User: The target is a DUF4878 domain-containing protein from Flavobacteriaceae.

Target sequence: MKKILIPLLSLLFVACSGQTTSSPAEVAETVVVSFYTQDNGTLQKHTTKVSYESFMTVQALLTAEEKKASEFKVLDERIDADVAWIKFTSSYSDAPETFKLVKQNGQWKVTEKDEGEKGPF

Starting nanobody, numbered sequentially: QLQLQESGPGLVKPSETLSLTCTVSGGSGITISEKWSWIRQPPGKGLEWIGHIRYSGIAYYNPSLKNRVTISVDTSKNQFSLKLSSVTAADTAVYYCARIRFYDFKTYSRGQGTLVTVSS

Computed backbone of the complex, before any changes:
């Protein structure tokens, strides 16, 4: 009888995808949606402390846009170690936008850009 | 550097239409990635968002004001405007135009403001 060892490990890795750590692109979408719907608990979870405070400053000057599909689409992505950059479009803006993200405690969070920082795009 | 300047009458009679223009100068003028906004501060109160307009001409309004407010943009003149109809004394406030970016260190730039008094 031939022992066929089918790799059981492949099933375990599929189950881990996107469960405990969202990708930079997933976090970017989450931040866009939560900002415009004023879901600030979710927004706070996915932003650094400093960037969250910055978002709160401008959110008070904007209304929550009416609930509509975000039409979030990634145009480009660069990941280098614990830093990521996401270029995207959404229904909330007439032009592409760019997020900088950092990995903190195994989780990607949108962070502030340094003054004058344009990213890799 | 970007400058925003409000202009328009400082005194408006009840039931009439408040009309203001914001002129944008410096920087790149009115650009497609920002929200060109009207905000106000009634005496002794905090800031209230009135609405904003995108470069495309699509406008968004505070639900509490939306039946009385119109915001428009003229990108060729780098101007955007506010009309608020059927004003009452409750509309007395300092009115500001502002550029609001989604996120950045400088997410908010505004004019110096203009007081509009609603009075007989």
């Amino acid at each position: 009888m031939k022992k066929i060892l089918i790799p059981l490990l492949s099933l375990l890795f599929v189950a881990c995808s996107g469960q405990t750590t969202s990708s930079p692109a997933e976090v970017a979408e989450t931040v866009v949606v939560s900002f415009y719907t004023q879901d600030n608990g979710t927004l706070q979870k996915h932003t650094t402390k400093v960037s969250y405070e910055s978002f709160m400053t401008v959110q008070a000057l904007l209304t929550a846009e009416e609930k509509k599909a975000s039409e979030f689409k990634v145009l480009d992505e660069r990941i280098d170690a614990d830093v990521a950059w996401i270029k995207f479009t959404s229904s909330y803006s007439d032009a592409p936008e760019t997020f900088k993200l950092v990995k903190q405690n195994g989780q990607w969070k949108v962070t502030e850009k340094d003054e004058g920082e344009k990213g890799p795009f | 550097q970007l400058q925003l300047q409000e202009s328009g009458p400082g005194l408006v009679k009840p039931s009439e239409t408040l009309s203001l223009t914001c002129t944008v100068s410096g920087g790149s003028g009115i650009t497609i990635s920002e929200k060109w906004s009207w905000i106000r501060q009634p005496p002794g109160k905090g800031l209230e968002w009135i609405g904003h307009i995108r470069y495309s001409g699509i406008a968004y309004y505070n639900p509490s004001l939306k039946n009385r407010v119109t915001i428009s943009v003229d990108t060729s003149k780098n101007q955007f405007s506010l009309k608020l109809s059927s004003v009452t004394a409750a509309d007395t406030a300092v009115y500001y135009c502002a550029r609001i970016r989604f996120y950045d260190f400088k997410t908010y730039s505004r004019g110096q403001g203009t007081l509009v008094t609603v009075s007989s």

Advisor: All structures and outcomes here come from comparing predicted interfaces, not from measurement.

User: How does the nanobody fare with Ser37Trp, Arg54Phe, Phe102Val and Tyr103Ile?

Advisor: This mutant comes out behind in the prediction, so the start remains the incumbent. Originally, Arg54 in CDR2 forms salt bridges with target Glu65 and Asp94, while CDR3's Phe102 and Tyr103 meet an aromatic patch around target Phe55 and Phe99. The mutant cannot be placed reliably, and no single edit can be blamed.

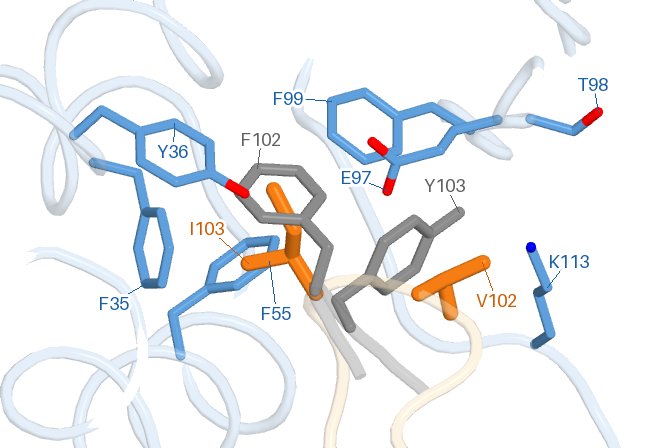
Tyr103Ile and Phe102Val, with old side chains gray, new ones orange, and target residues including Phe55 and Phe99 blue. Only one of the repeated predictions is pictured each time, with dashes for its possible hydrogen bonds; the text counts only contacts that most of the models share.

User: What about Ile32Gly with Tyr60Ile?

Advisor: The pair is predicted to boost binding and is carried forward. In CDR1, Ile32 rests against target Ala95, whereas the Gly32 backbone hydrogen-bonds to target Ser93, Asp94 and Ala95, perhaps because glycine allows a closer approach. Ile60 keeps tyrosine's contact with target Glu65 but loses its hydrogen bond to Lys68. Either edit could supply the gain.

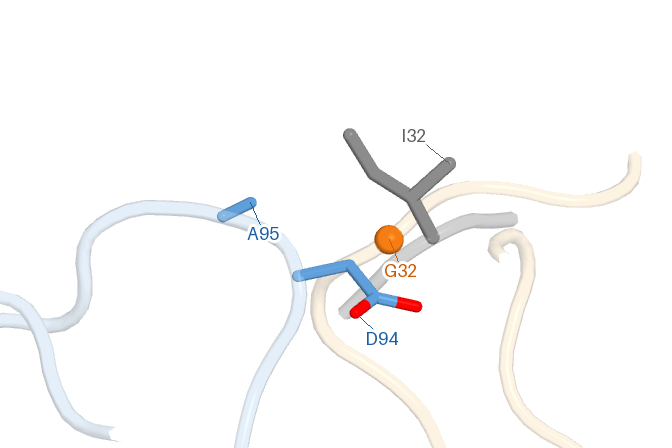
Ile32Gly beside target Asp94 and Ala95.

User: And Tyr55Arg, Ser56Thr, Ile58Pro and Ile60Arg in CDR2?

Advisor: They come out far behind in the prediction, with no dependable pose. The incumbent's Tyr55 backbone and Ser56 hydrogen-bond to target Asp94. Proline might distort that loop, though its effect is not isolated.

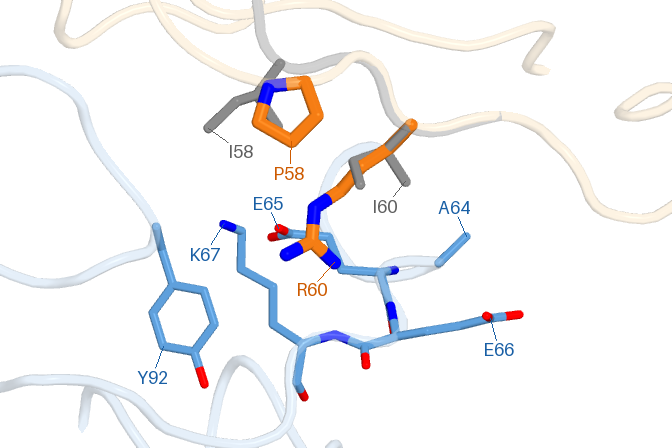
Ile60Arg and Ile58Pro, overlaid on the incumbent's pose, near target Glu65 and Tyr92.

User: What do Arg54His and Ile100Leu do?

Advisor: They are predicted to diminish binding sharply. Binder Arg54 pairs with target Asp94 and bonds to the backbone of Ser91 and Tyr92, while binder Ile100 lies against the target's helical Val58, Leu61 and Leu62. Histidine is shorter and mostly neutral, and leucine branches differently, but their placement is uncertain.

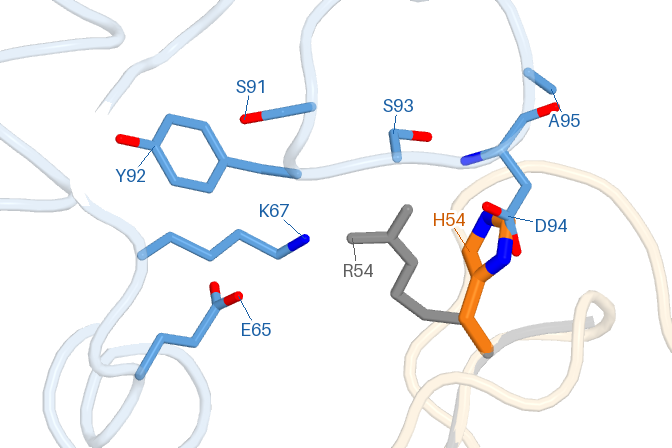
Arg54His, overlaid on the incumbent's pose, near target Ser91, Tyr92 and Asp94.

User: How about Arg54Tyr, Ile60Tyr, Tyr61Ile and Arg101Trp?

Advisor: The prediction puts this mutant far behind and settles on no clear arrangement. Binder Tyr61 and Arg101 only graze the target beforehand, so losing Arg54's salt bridge is a plausible contributor.

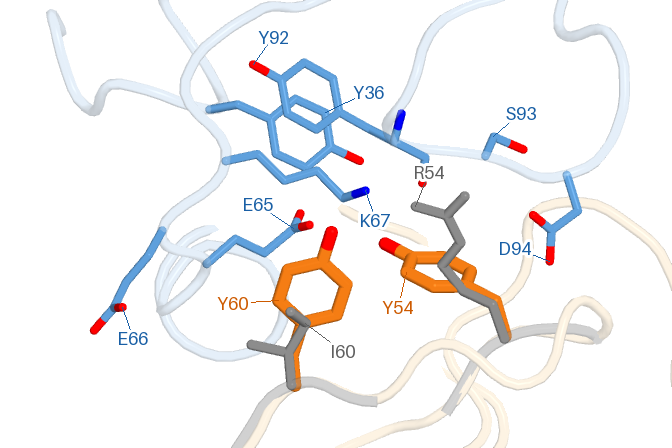
Arg54Tyr and Ile60Tyr, overlaid on the incumbent's pose, near target Glu65 and Asp94.

User: Suppose Arg54Tyr comes with Tyr61Arg, Phe102Tyr and Tyr108Thr?

Advisor: Predicted binding again diminishes greatly, without a trustworthy pose. Besides removing Arg54's charge, the edits add a hydroxyl where Phe102 meets the aromatic patch and shorten the side chain lying on target Leu61. Any of these could matter.

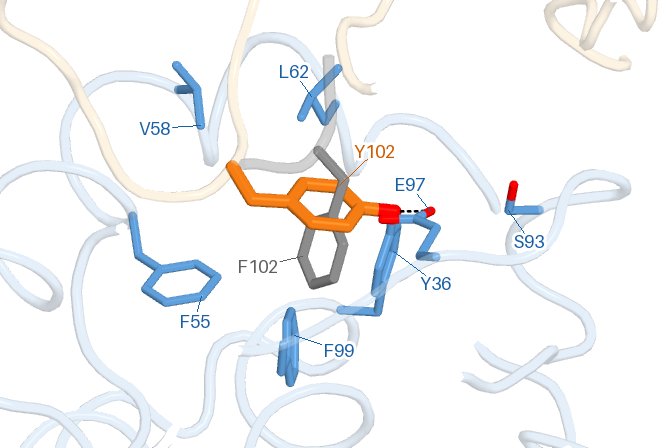
Phe102Tyr near target Tyr36, Phe55 and Phe99.

User: What does Lys35Val do alone?

Advisor: It comes out far behind in the prediction. Lys35 in CDR1 lies against target Leu62 and hydrogen-bonds to the backbone of target Tyr92. The mutant has no reliable placement, probably because valine lacks both lysine's reach and its amine.

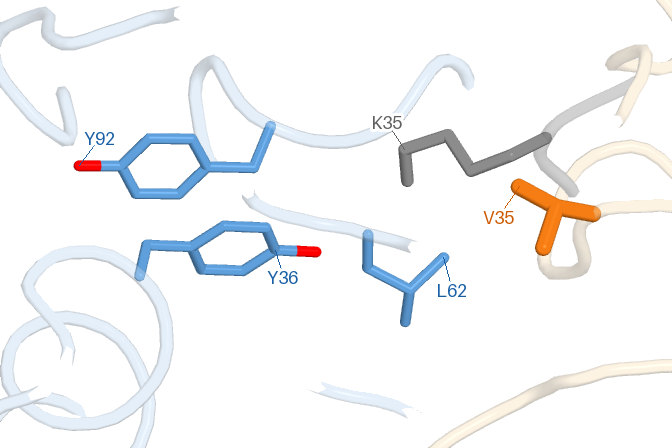
Lys35Val near target Tyr36, Leu62 and Tyr92.

User: And Tyr103Ser?

Advisor: This mutant comes out ahead in the prediction and becomes the incumbent. By now Tyr103 merely brushes target Phe55 and Lys113. Serine hydrogen-bonds to target Glu97, sits against Phe99 and bonds through its backbone to Lys113, so a small polar residue seems to fit better beside this strand. Binder Lys35 also gains a hydrogen bond to target Tyr36.

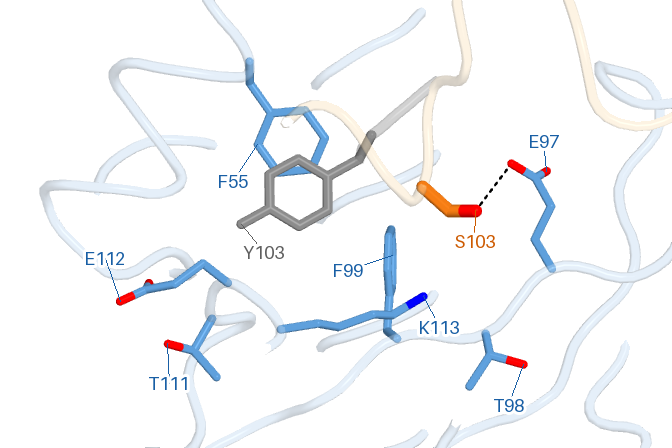
Tyr103Ser near target Glu97, Phe99 and Lys113.

User: What happens with Gly32Glu, Ser33Arg, Lys35Arg and Phe102Ile?

Advisor: Together they are predicted to diminish binding greatly. Glu32 touches the target's Asp94 loop without glycine's backbone bonds, and Ile102 keeps target Phe35 and Tyr36 but loses Val32, Phe55 and Phe99. A new salt bridge from binder Arg35 to target Glu65 apparently cannot compensate.

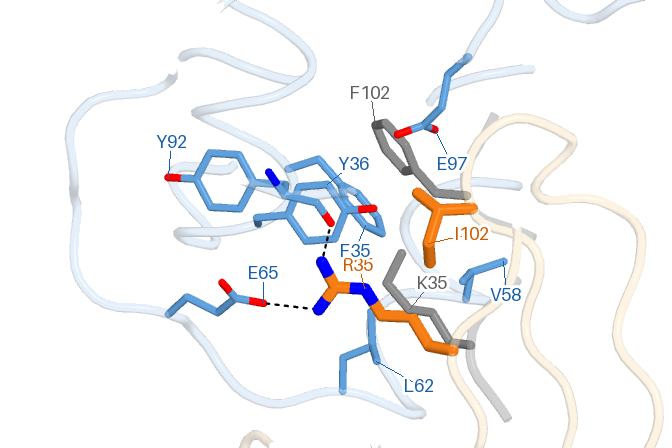
Phe102Ile and Lys35Arg near target Phe35, Tyr36 and Glu65.

User: And Lys35Ala with Phe102Ile?

Advisor: That pair falls far behind in the prediction. Ala35 keeps none of lysine's contacts, the pose shifts, and binder Gly32 loses its bonds to target Ser93 and Asp94. Ile102 still covers much of the aromatic patch, making the missing lysine the likelier cause.

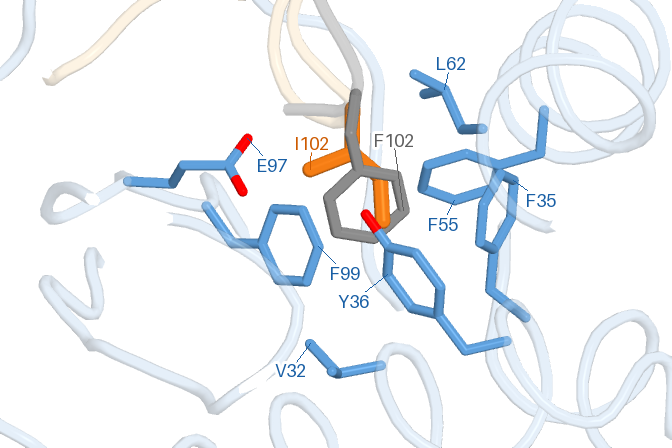
Phe102Ile near target Phe35, Tyr36, Phe55 and Phe99.

User: What about Ser33Trp, Ser56Tyr, Ile58Trp and Ser103Leu?

Advisor: Modelled binding diminishes steeply, and no convincing pose emerges. Every edit adds bulk, and the serine hydroxyls at 56 and 103 that bond to target Asp94 and Glu97 disappear. Crowding and lost bonds may both contribute.

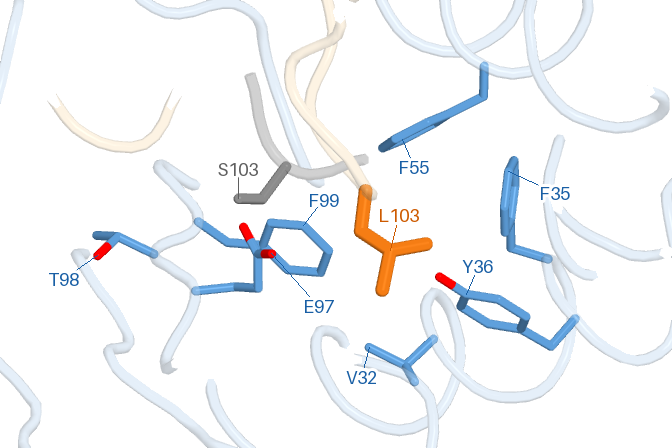
Ser103Leu near target Phe55, Glu97 and Phe99.

User: How do Ile60Asn and Phe102Leu compare?

Advisor: They come out about level in the prediction, so the incumbent stays. Asn60 touches target Glu65 as isoleucine does, and Leu102 holds the aromatic patch while losing target Val32.

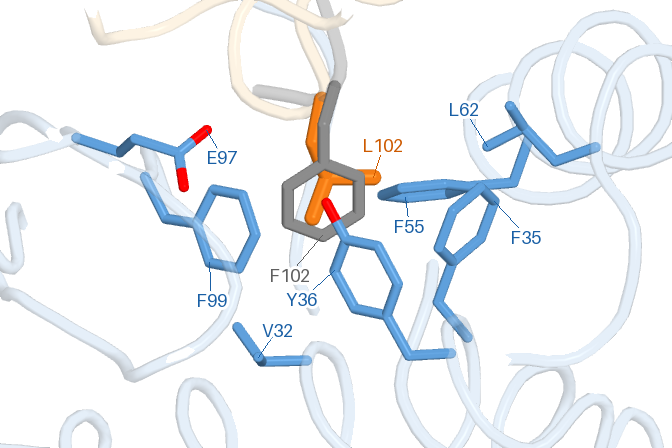
Phe102Leu near target Phe35, Tyr36, Phe55 and Phe99.

User: And Phe102Val by itself?

Advisor: Predicted binding is essentially unchanged, and the edit is not kept. Valine retains target Phe35, Tyr36 and Phe55 but loses Val32 and Phe99, while binder Phe105 picks up target Glu112. Position 102 apparently needs no aromatic ring.

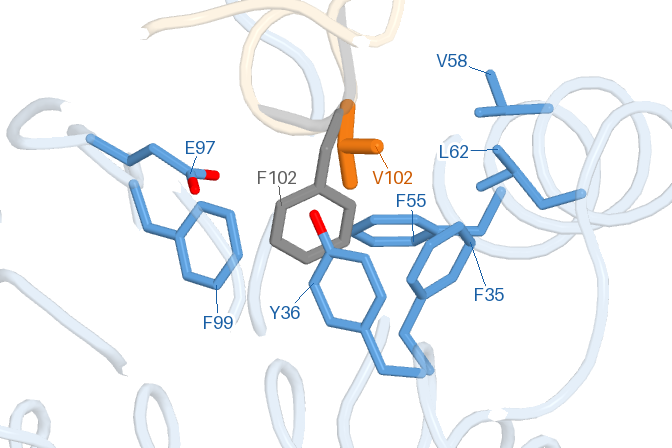
Phe102Val near target Phe35, Tyr36 and Phe55.

User: What do Ser33Lys, Arg54Lys, Ser56Ala and Phe102Ile give?

Advisor: They are predicted to boost binding, making this mutant the incumbent. In a shifted pose, Lys33 settles against target Ser93 and Asp94, a loop that serine only skims. Lys54 forms a salt bridge with target Glu66 in place of arginine's with Asp94. Ala56 lets go of Asp94, but binder Thr31 gains a hydrogen bond to it, and Ile102 holds the aromatic patch. CDR1 seems to take over Asp94 from CDR2, though no edit earns the credit alone.

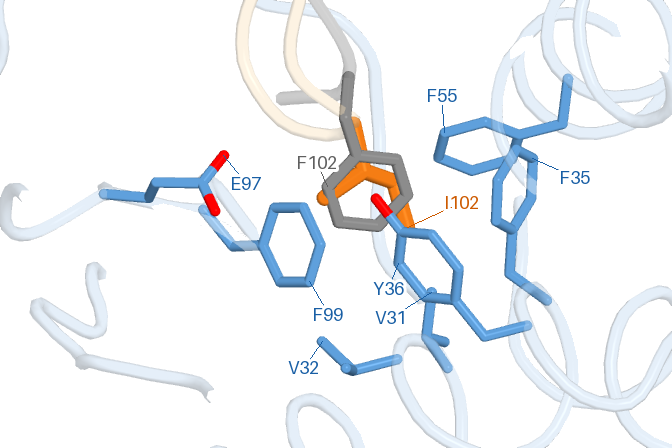
Phe102Ile near target Phe35, Tyr36, Phe55 and Phe99.

User: How about Thr31Ser, Lys33Ser, Arg101Phe and Ile102Leu?

Advisor: This mutant lands far behind in the prediction. The serines give up the contacts that Thr31 and Lys33 make with target Asp94. Phe101 cannot reproduce arginine's salt bridge to target Glu97 or its bond to the Pro96 backbone, and Leu102 loses target Phe99. The polar losses may matter most, since leucine is tolerated in an earlier mutant.

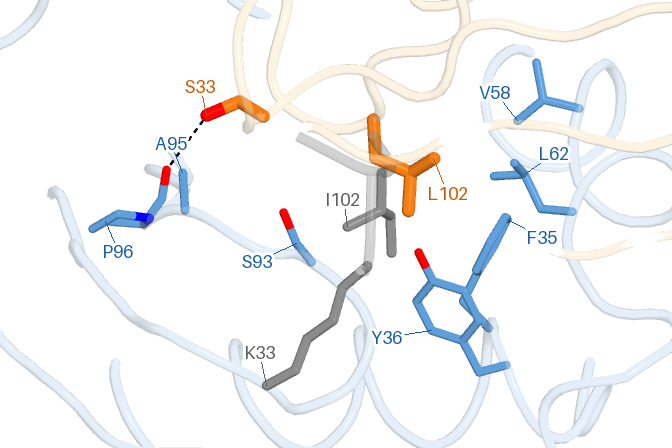
Ile102Leu and Lys33Ser near target Phe35, Tyr36 and Ser93.

User: And Ile102Met with Ser103Tyr?

Advisor: These edits are predicted to diminish binding severely. Met102 touches the same aromatic residues as isoleucine. Tyr103 trades serine's bonds to target Glu97 for bonds to the backbone of target Lys100 and Thr111. The pose shifts, and binder Thr31 and Gly32 lose their bonds to target Asp94, perhaps the price of accommodating larger side chains.

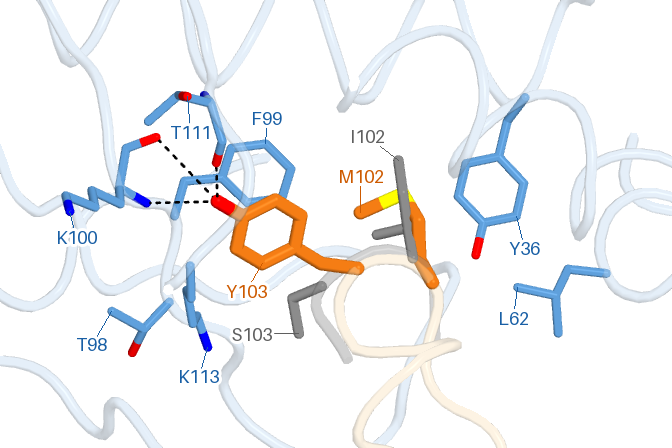
Ile102Met and Ser103Tyr near target Phe99, Lys100 and Thr111.

User: Which design ranks highest overall?

Advisor: The incumbent carrying Ile32Gly, Ser33Lys, Arg54Lys, Ser56Ala, Tyr60Ile, Phe102Ile and Tyr103Ser. It comes out far ahead of the start in the prediction, with a moderately confident interface.

Its sequence: QLQLQESGPGLVKPSETLSLTCTVSGGSGITGKEKWSWIRQPPGKGLEWIGHIKYAGIAIYNPSLKNRVTISVDTSKNQFSLKLSSVTAADTAVYYCARIRISDFKTYSRGQGTLVTVSS

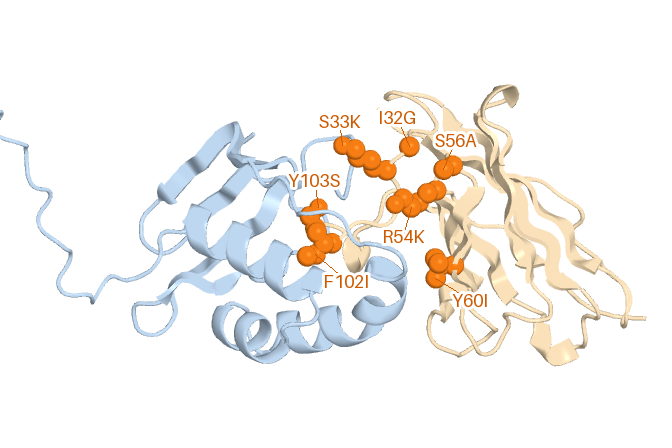
The final complex, with the target pale blue, the binder pale orange and side chains differing from the start as orange spheres.

User: What does this target want from a binder?

Advisor: The predictions favor hydrophobic contacts bordered by polar partners for the target's acidic residues. Binder position 102 meets target Phe35, Tyr36, Phe55 and Phe99, and phenylalanine, isoleucine, leucine or valine can serve there. Binder Trp49, Ile100 and Phe105 cover the helical surface from target Ser54 to Leu62.

Around that core, they favor Thr31, Gly32 and Lys33 against the target's Asp94 loop, lysines at 35 and 54 facing target Glu66, and Arg101 with a small, polar Ser103 at target Glu97. Single edits support Lys35 and Ser103, while the other polar preferences rest on contacts and combined edits.

The predictions disfavor shortening Lys35 and, less certainly, putting ring-bearing residues at 54, removing Arg101's charge or adding bulk at 32 and 103.